User: A tyrosine sits on a strand of my target, a bacterial mannose-6-phosphate isomerase-like protein of the cupin superfamily. What does the surface around it want from a nanobody?

Target: MKVGIYGPRGHDPQGPHIRDEIYVIISGTGTFVKNDERRPFQPLDLLFVEAGATHRFEDFTEDFATWVLFWGPKGGEMLSTSFKN

Starting nanobody: EVQLVESGGGVVQPGGSLRLSCAASGFNIRYSSMYWYRQAAGIERELIAYISPFEPPRYVDSVKGRFTISRDNSENTMYLQMNSLRAEDTGLYYCARNKIAWVDDPGDPDDIDHWGQGTLVTVSS

Co-folded model of the target and the binder:
């Protein structure tokens, strides 16, 4: 698992990531766009992004910063369905 | 767009001091891991100091106690105060950043996404 802080200014240049990720907003407000769905965000919001999903932060305030957490395998977590007979 | 512009390099006597600046644009240095590297002629760049949102600044042993990294968030500028300079401190000094300030990343060169163009420091008697 990788954990860090991301604090872009003006423009969010990131592309899709190959692993599942979570953002937890530290400061600032703005709009979060995931798979063309738009929602406002504010501090303490938790935003989940599945692996490969198109996402970006838009119209965010100058003080915007967020935790970002990446985990799991490339392409996201796979459900293991092995059962004992 | 991300830019890093170093300044403050020059010629100084051994035992002297210089303060380097790294003016950043396109991101907030407050939430970033920022690094100083130096490169002597014919040698690979070496990490000398870094500052992060998570912990106190870190230094390599060769500069510890002589160099101080700091930042001014209102000016979006990082500094390197270099005291008690020695001839072996001569080189090209670069600032660098990682796009994400990782908790467990001590400045792996492969993770650096932007470099400044460098400012030359010459320590000569």
């Amino acid at each position: 698992m990788k954990v860090g802080i991301y604090g872009p200014r003006g423009h969010d240049p990131q592309g899709p990531h190959i692993r599942d990720e979570i953002y937890v907003i530290i400061s600032g407000t703005g709009t979060f766009v995931k798979n063309d769905e738009r929602r406002p965000f504010q501090p303490l919001d938790l935003l989940f992004v599945e692996a490969g999903a198109t996402h970006r932060f838009e119209d965010f305030t100058e003080d915007f910063a967020t935790w970002v957490l990446f985990w799991g395998p490339k392409g996201g977590e796979m459900l293991s369905t092995s059962f004992k007979n | 767009e991300v830019q890093l512009v170093e300044s403050g390099g020059g010629v100084v006597q051994p035992g002297g001091s210089l303060r380097l600046s790294c003016a950043a644009s396109g991101f907030n240095i407050r939430y970033s891991s920022m690094y100083w590297y130096r490169q002597a002629a014919g040698i690979e760049r070496e990490l000398i100091a870094y500052i992060s949102p998570f912990e106190p600044p870190r230094y390599v042993d060769s500069v510890k106690g002589r160099f101080t990294i700091s930042r001014d968030n209102s000016e979006n500028t990082m500094y390197l105060q270099m005291n008690s300079l020695r001839a072996e401190d001569t080189g090209l000094y670069y600032c660098a950043r990682n796009k994400i300030a990782w908790v467990d990343d001590p400045g792996d060169p492969d993770d650096i996404d932007h470099w400044g163009q460098g400012t030359l420091v010459t320590v000569s008697s």

Reply: At the outset, that tyrosine, Tyr6, meets the nanobody's Lys99 and Ile100, numbering each chain sequentially. All structures and binding effects here are computed and would need experimental confirmation.

User: The first candidate puts glutamate in place of the nanobody's Tyr31 (CDR1), tryptophan in place of Phe54 (CDR2), and threonine and isoleucine in place of Ile100 and Val103 (CDR3). The originals touch target residues including Val3, Ile5 and Tyr6. Does this weaken or strengthen association?

Reply: It is predicted to weaken it. No reliable pose emerges to show which swap is responsible.

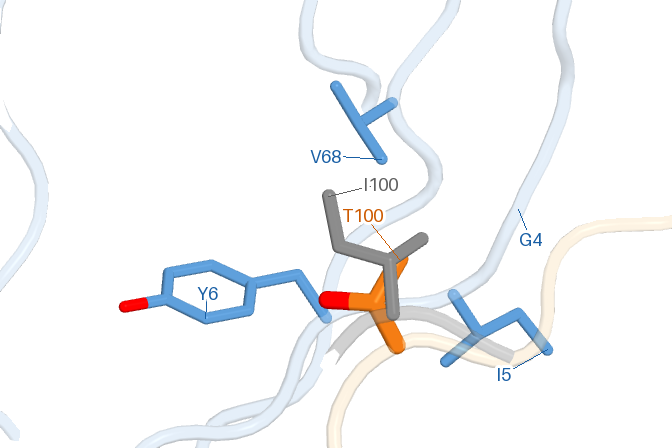
Threonine (new, orange) replaces Ile100 (old, gray) near target Tyr6 and Val68 (blue). The close-ups each come from a single predicted structure, whose polar contacts are dashed; the discussion ignores those that don't recur across predictions.

User: Take histidines in place of Gly26 and Phe27, aspartate for Asn28 and tryptophan for Phe54. The first three contact target Arg9; Phe54 touches Ile5 and Trp67. Does this outperform the start?

Reply: No, it underperforms in prediction, and its placement is too uncertain to explain why.

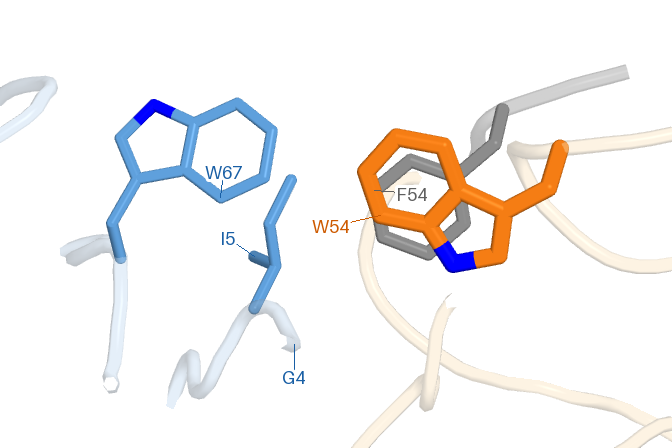
Tryptophan replaces Phe54 near target Ile5 and Trp67.

User: Ile100 and Trp102 cover target Gly4, Val68 and Phe70 between them. Could valine in place of Ile100, threonine for Asn28 and phenylalanines for Tyr31 and Trp102 weaken the interaction?

Reply: Yes, it likely weakens. Although the swaps look conservative, the modelled pose is unresolved.

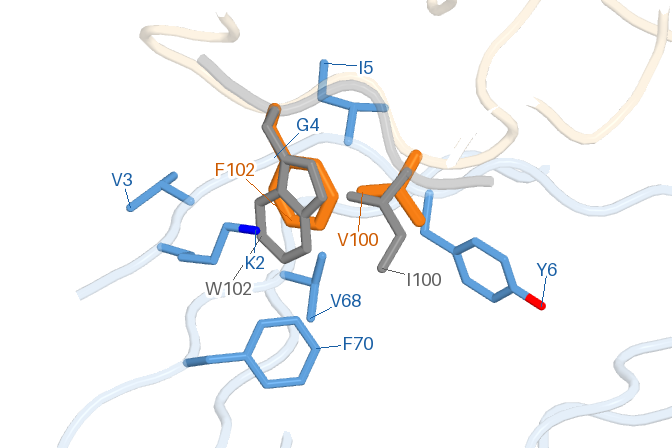
Phenylalanine and valine replace Trp102 and Ile100 near target Gly4 and Phe70.

User: Val103 rests against target Val3 and hydrogen-bonds to its backbone. Does isoleucine in place of Val103, alone, undermine that?

Reply: No, predicted binding keeps pace, and the start remains the best design so far. Isoleucine also reaches target Trp67 and retains the backbone bond, which either side chain allows.

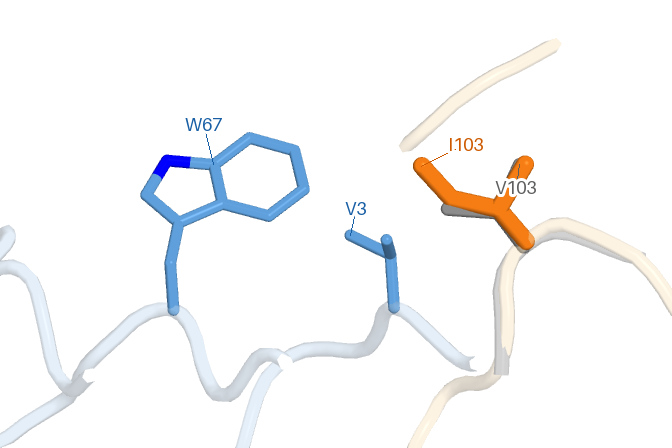
Isoleucine replaces Val103 near target Val3 and Trp67.

User: Tyr31 and Phe54 share target Ile5, while Trp102 touches Phe70. Is affinity gained with histidine in place of Gly26, lysine for Tyr31, leucine for Phe54 and tyrosine for Trp102?

Reply: No, computed affinity falls, with no dependable structure to interpret.

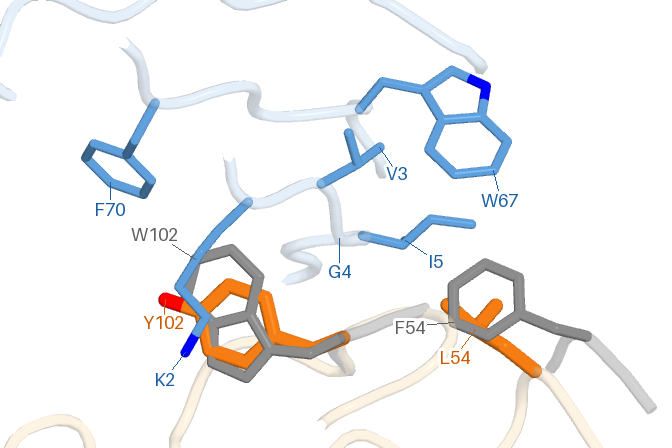
Tyrosine and leucine replace Trp102 and Phe54 near target Phe70 and Ile5.

User: Ala101 and Val103 pair with the target backbone at Ile5 and Val3. What happens to association with alanines in place of Gly26 and Val103, asparagine for Ile100 and valine for Ala101?

Reply: It is expected to weaken. The pose is uncertain, though polar asparagine may suit the hydrophobic patch around target Val68 poorly.

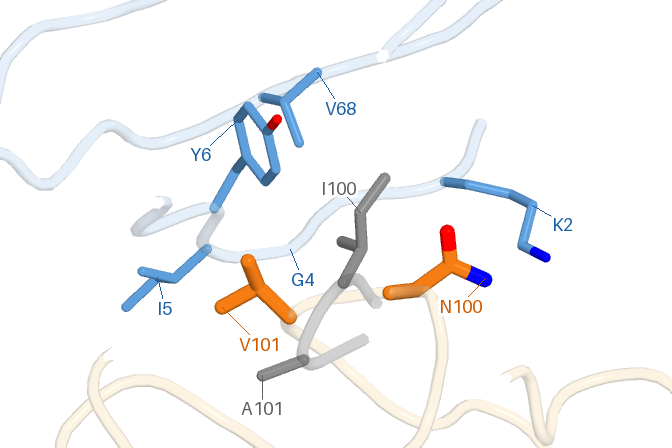
Asparagine and valine replace Ile100 and Ala101, overlaid on the earlier pose near target Ile5 and Tyr6.

User: Lys99 leans on target Tyr6, and Asn28 bonds to Arg9. Does aspartate in place of Lys99, with threonine for Asn28 and phenylalanines for Trp102 and Val103, outperform the start?

Reply: No, it is predicted to underperform. It cannot be placed reliably, so the cause stays open.

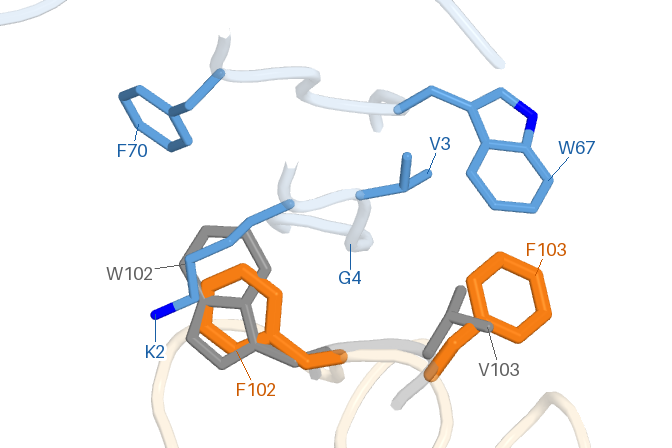
Phenylalanines replace Trp102 and Val103 near target Val3 and Phe70.

User: Consider tryptophan in place of Phe27, serine for Ile29, phenylalanine for Tyr31 and isoleucine for Val103. Phe27 grazes target Gly7 and Arg9, Ile29 has no lasting contact, and Tyr31 touches Ile5 and Ala65. Could this weaken the interaction?

Reply: Unlikely; it is predicted to strengthen it, and all four swaps carry forward. The pose shifts: Phe31 adds target Tyr6 and Gly7, while the nanobody's Asn28 and Arg30 pair with the backbone of target Arg9 and Gly7. Small Ser29 may let CDR1 settle closer, but no swap can be credited alone.

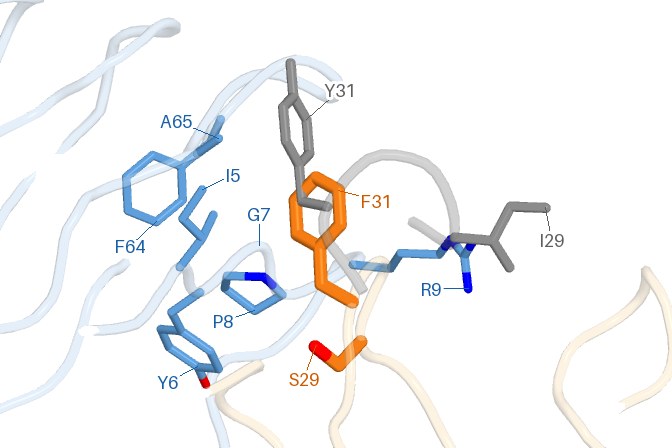
Phenylalanine and serine replace Tyr31 and Ile29 near target Tyr6 and Gly7.

User: Trp102 covers target Lys2, Val3, Gly4 and Phe70. Does phenylalanine in place of Trp102 undermine the best design so far?

Reply: No, it keeps pace in prediction, though it is not adopted. It retains target Lys2 and Phe70, suggesting that a smaller ring suffices.

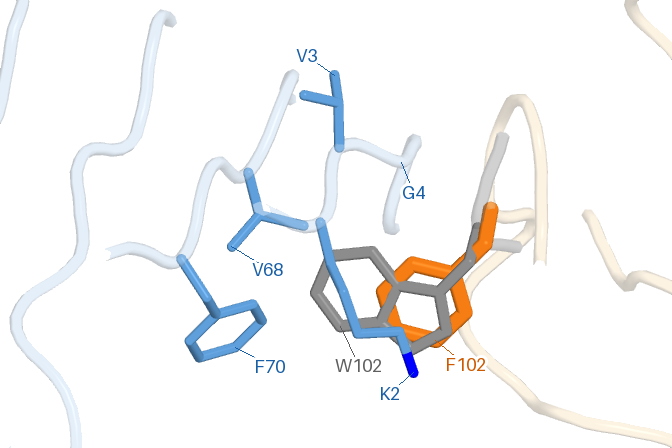
Phenylalanine replaces Trp102 near target Lys2 and Phe70.

User: Ser29 skims the target around Gly7, Ile103 holds target Val3, and Ser32 and Pro106 lack stable partners. Is affinity gained with leucine in place of Ser29, glycine for Ser32, aspartate for Ile103 and serine for Pro106?

Reply: No, computed affinity drops sharply, leaving no trustworthy pose. Aspartate, charged and poor at forming strands, may disrupt the pairing with target Val3.

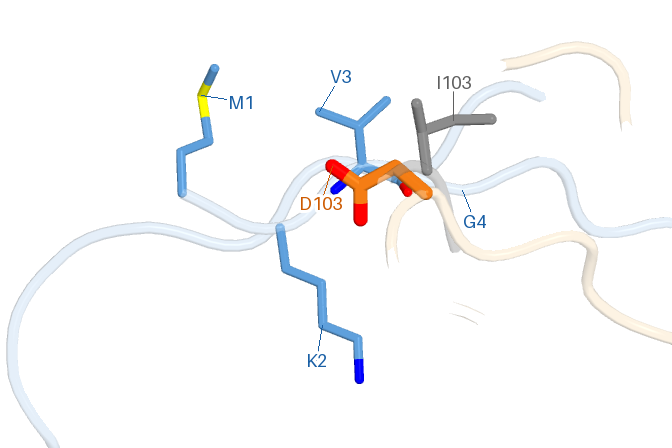
Aspartate replaces Ile103 near target Val3.

User: Trp102 touches target Lys2, with which Asp111 forms a salt bridge. Does isoleucine in place of Ser29, with phenylalanine for Trp102, glycine for Asp110 and glutamate for Asp111, weaken or strengthen association?

Reply: It weakens the modelled association. The salt bridge disappears, and CDR1 pairs with the target backbone through Gly26 and Asn28 instead of Asn28 and Arg30. Bulk at position 29 may cause that slip.

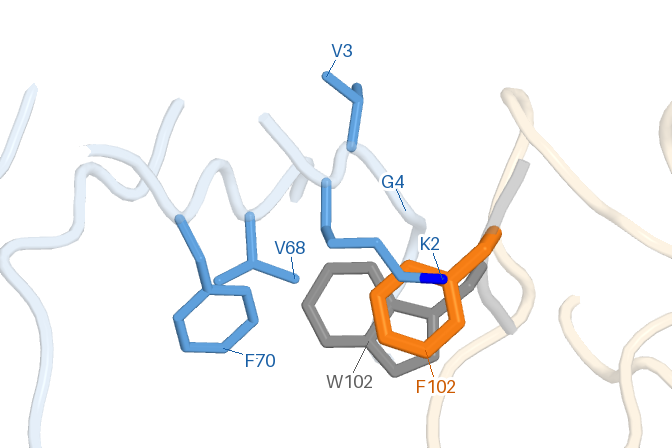
Phenylalanine replaces Trp102 near target Lys2 and Phe70.

User: Met34, in CDR1, has no persistent target contact. Does asparagine in place of Met34 outperform the best design so far?

Reply: Yes, it is predicted to, and it is kept. Asn34 also stays off the target, but Ser29 gains a hydrogen bond to target Gly7's backbone. The effect may be indirect, through loop shape.

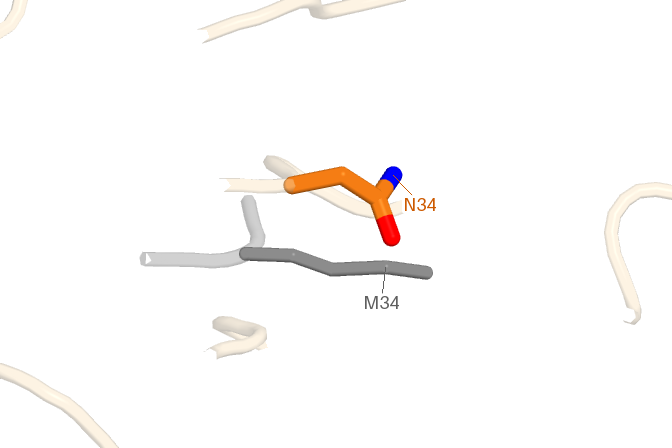
Asparagine replaces Met34, with no target residue close enough to draw.

User: Ser29 and Phe31 contact target Gly7, Ala101 pairs with Ile5, and Asp105 forms a salt bridge with Lys2. Could glutamine in place of Ser29, threonine for Phe31, phenylalanine for Ala101 and glutamine for Asp105 weaken the interaction?

Reply: Yes, the predicted loss is large. Gln29 moves onto target Pro8, Thr31 bonds to Gly7, and the salt bridge goes. Losing that bridge and the ring at 31 may outweigh the new hydrogen bonds.

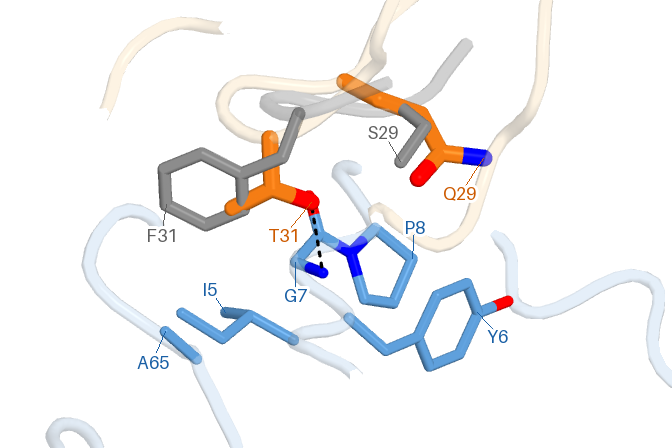
Threonine and glutamine replace Phe31 and Ser29 near target Gly7 and Pro8.

User: Arg30 bonds to the target backbone at Gly7, Asp63 and Phe64. Does glutamine in place of Arg30 undermine binding?

Reply: No, computed binding keeps pace, though arginine stays. Gln30 lets go of the target while Trp27 settles against target Tyr6, Pro8 and Pro13, perhaps compensating.

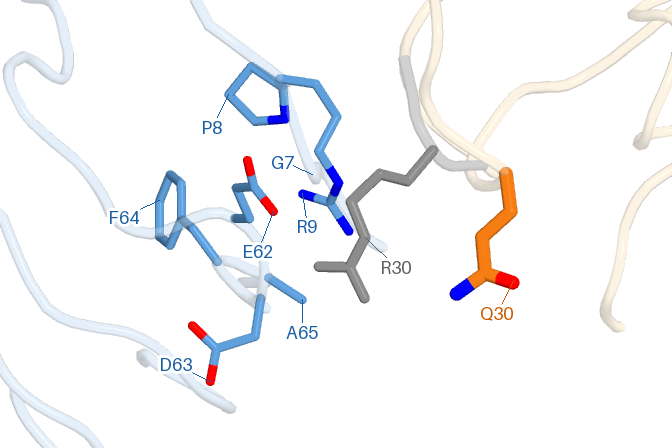
Glutamine replaces Arg30 near target Gly7, Asp63 and Phe64.

User: Is affinity gained with glycine in place of Asn28, tyrosine for Trp102, methionine for Ile103 and proline for Asp105? The originals contact target Arg9, Phe70, Val3 and Lys2, respectively.

Reply: No, predicted affinity falls. Backbone bonds at 28 and 103 survive, but Asp105's salt bridge and Ser29's hydrogen bond vanish, which may contribute.

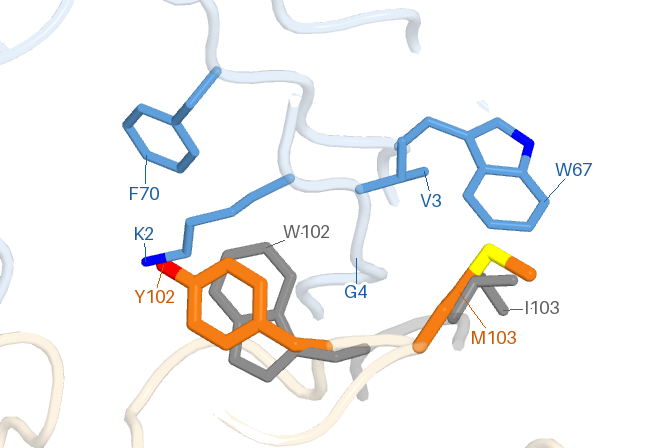
Tyrosine and methionine replace Trp102 and Ile103 near target Val3 and Phe70.

User: Ile100 lies against target Gly4, Tyr6 and Val68. Does methionine in place of Ile100 weaken or strengthen association?

Reply: It is predicted to weaken it. Methionine reaches target Phe70 but leaves Gly4, and Ile103 loses its packing against target Val3, so the extra reach may cost fit nearby.

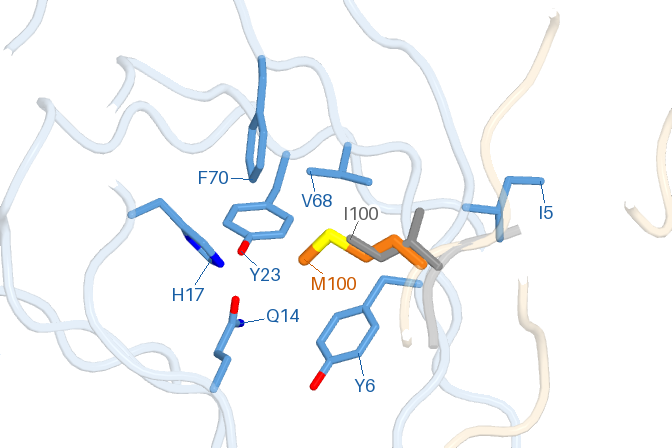
Methionine replaces Ile100 near target Tyr6, Val68 and Phe70.

User: Asn28 pairs with target Arg9, Lys99 and Ile100 touch Tyr6, and Trp102 touches Phe70. Does glutamine in place of Asn28, with aspartate for Lys99, methionine for Ile100 and phenylalanine for Trp102, outperform the best design so far?

Reply: Yes, it outperforms in prediction, and all four are kept. Met100 spans target Tyr6, Tyr23, Val68 and Phe70, Phe102 keeps tryptophan's contacts, and Trp27 engages target Tyr6, Pro8 and Arg9. The smaller ring may make room for methionine, which fares worse alone, but the other swaps could also matter.

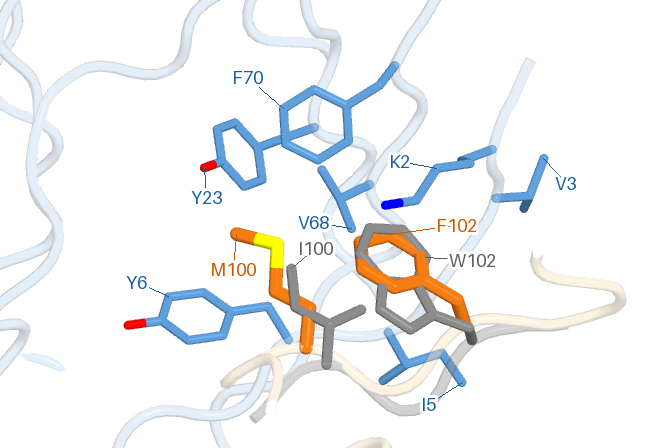
Methionine and phenylalanine replace Ile100 and Trp102 near target Tyr6, Tyr23 and Phe70.

User: Which design is best overall?

Reply: That last candidate, which has a confidently modelled interface and is predicted to bind far better than the start: EVQLVESGGGVVQPGGSLRLSCAASGWQSRFSSNYWYRQAAGIERELIAYISPFEPPRYVDSVKGRFTISRDNSENTMYLQMNSLRAEDTGLYYCARNDMAFIDDPGDPDDIDHWGQGTLVTVSS

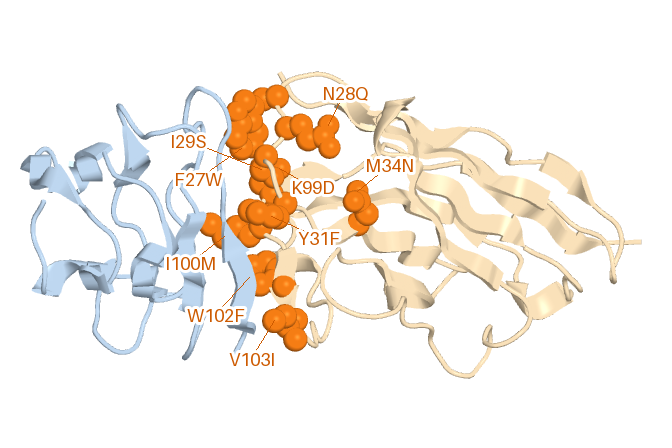
The final complex shows the target in pale blue, the nanobody in pale orange and side chains changed from the start as orange spheres.

User: So what does this target want?

Reply: The predictions favor backbone pairing along target Val3, Ile5 and Gly7, supplied by the nanobody's Ile103, Ala101 and Arg30. Over the target's Tyr6, Val68 and Phe70 patch, they favor a hydrophobic side chain at 100 and an aromatic ring at 102, chosen together.

In CDR1, the favored combination has tryptophan at 27 against the target loop from Pro8 to Pro13, small serine at 29, phenylalanine at 31 and asparagine at 34. Phe31 and Phe54 cover target Ile5. Acidic CDR3 residues add salt bridges, Asp108 and Asp111 to target Arg19 and Asp110 to target Lys74.

The predictions disfavor methionine at 100 as a lone swap. They also lean against polar residues at 100, aspartate at 103, larger residues at 29 and replacing Phe54 or Asp105, although that evidence comes only from combined swaps.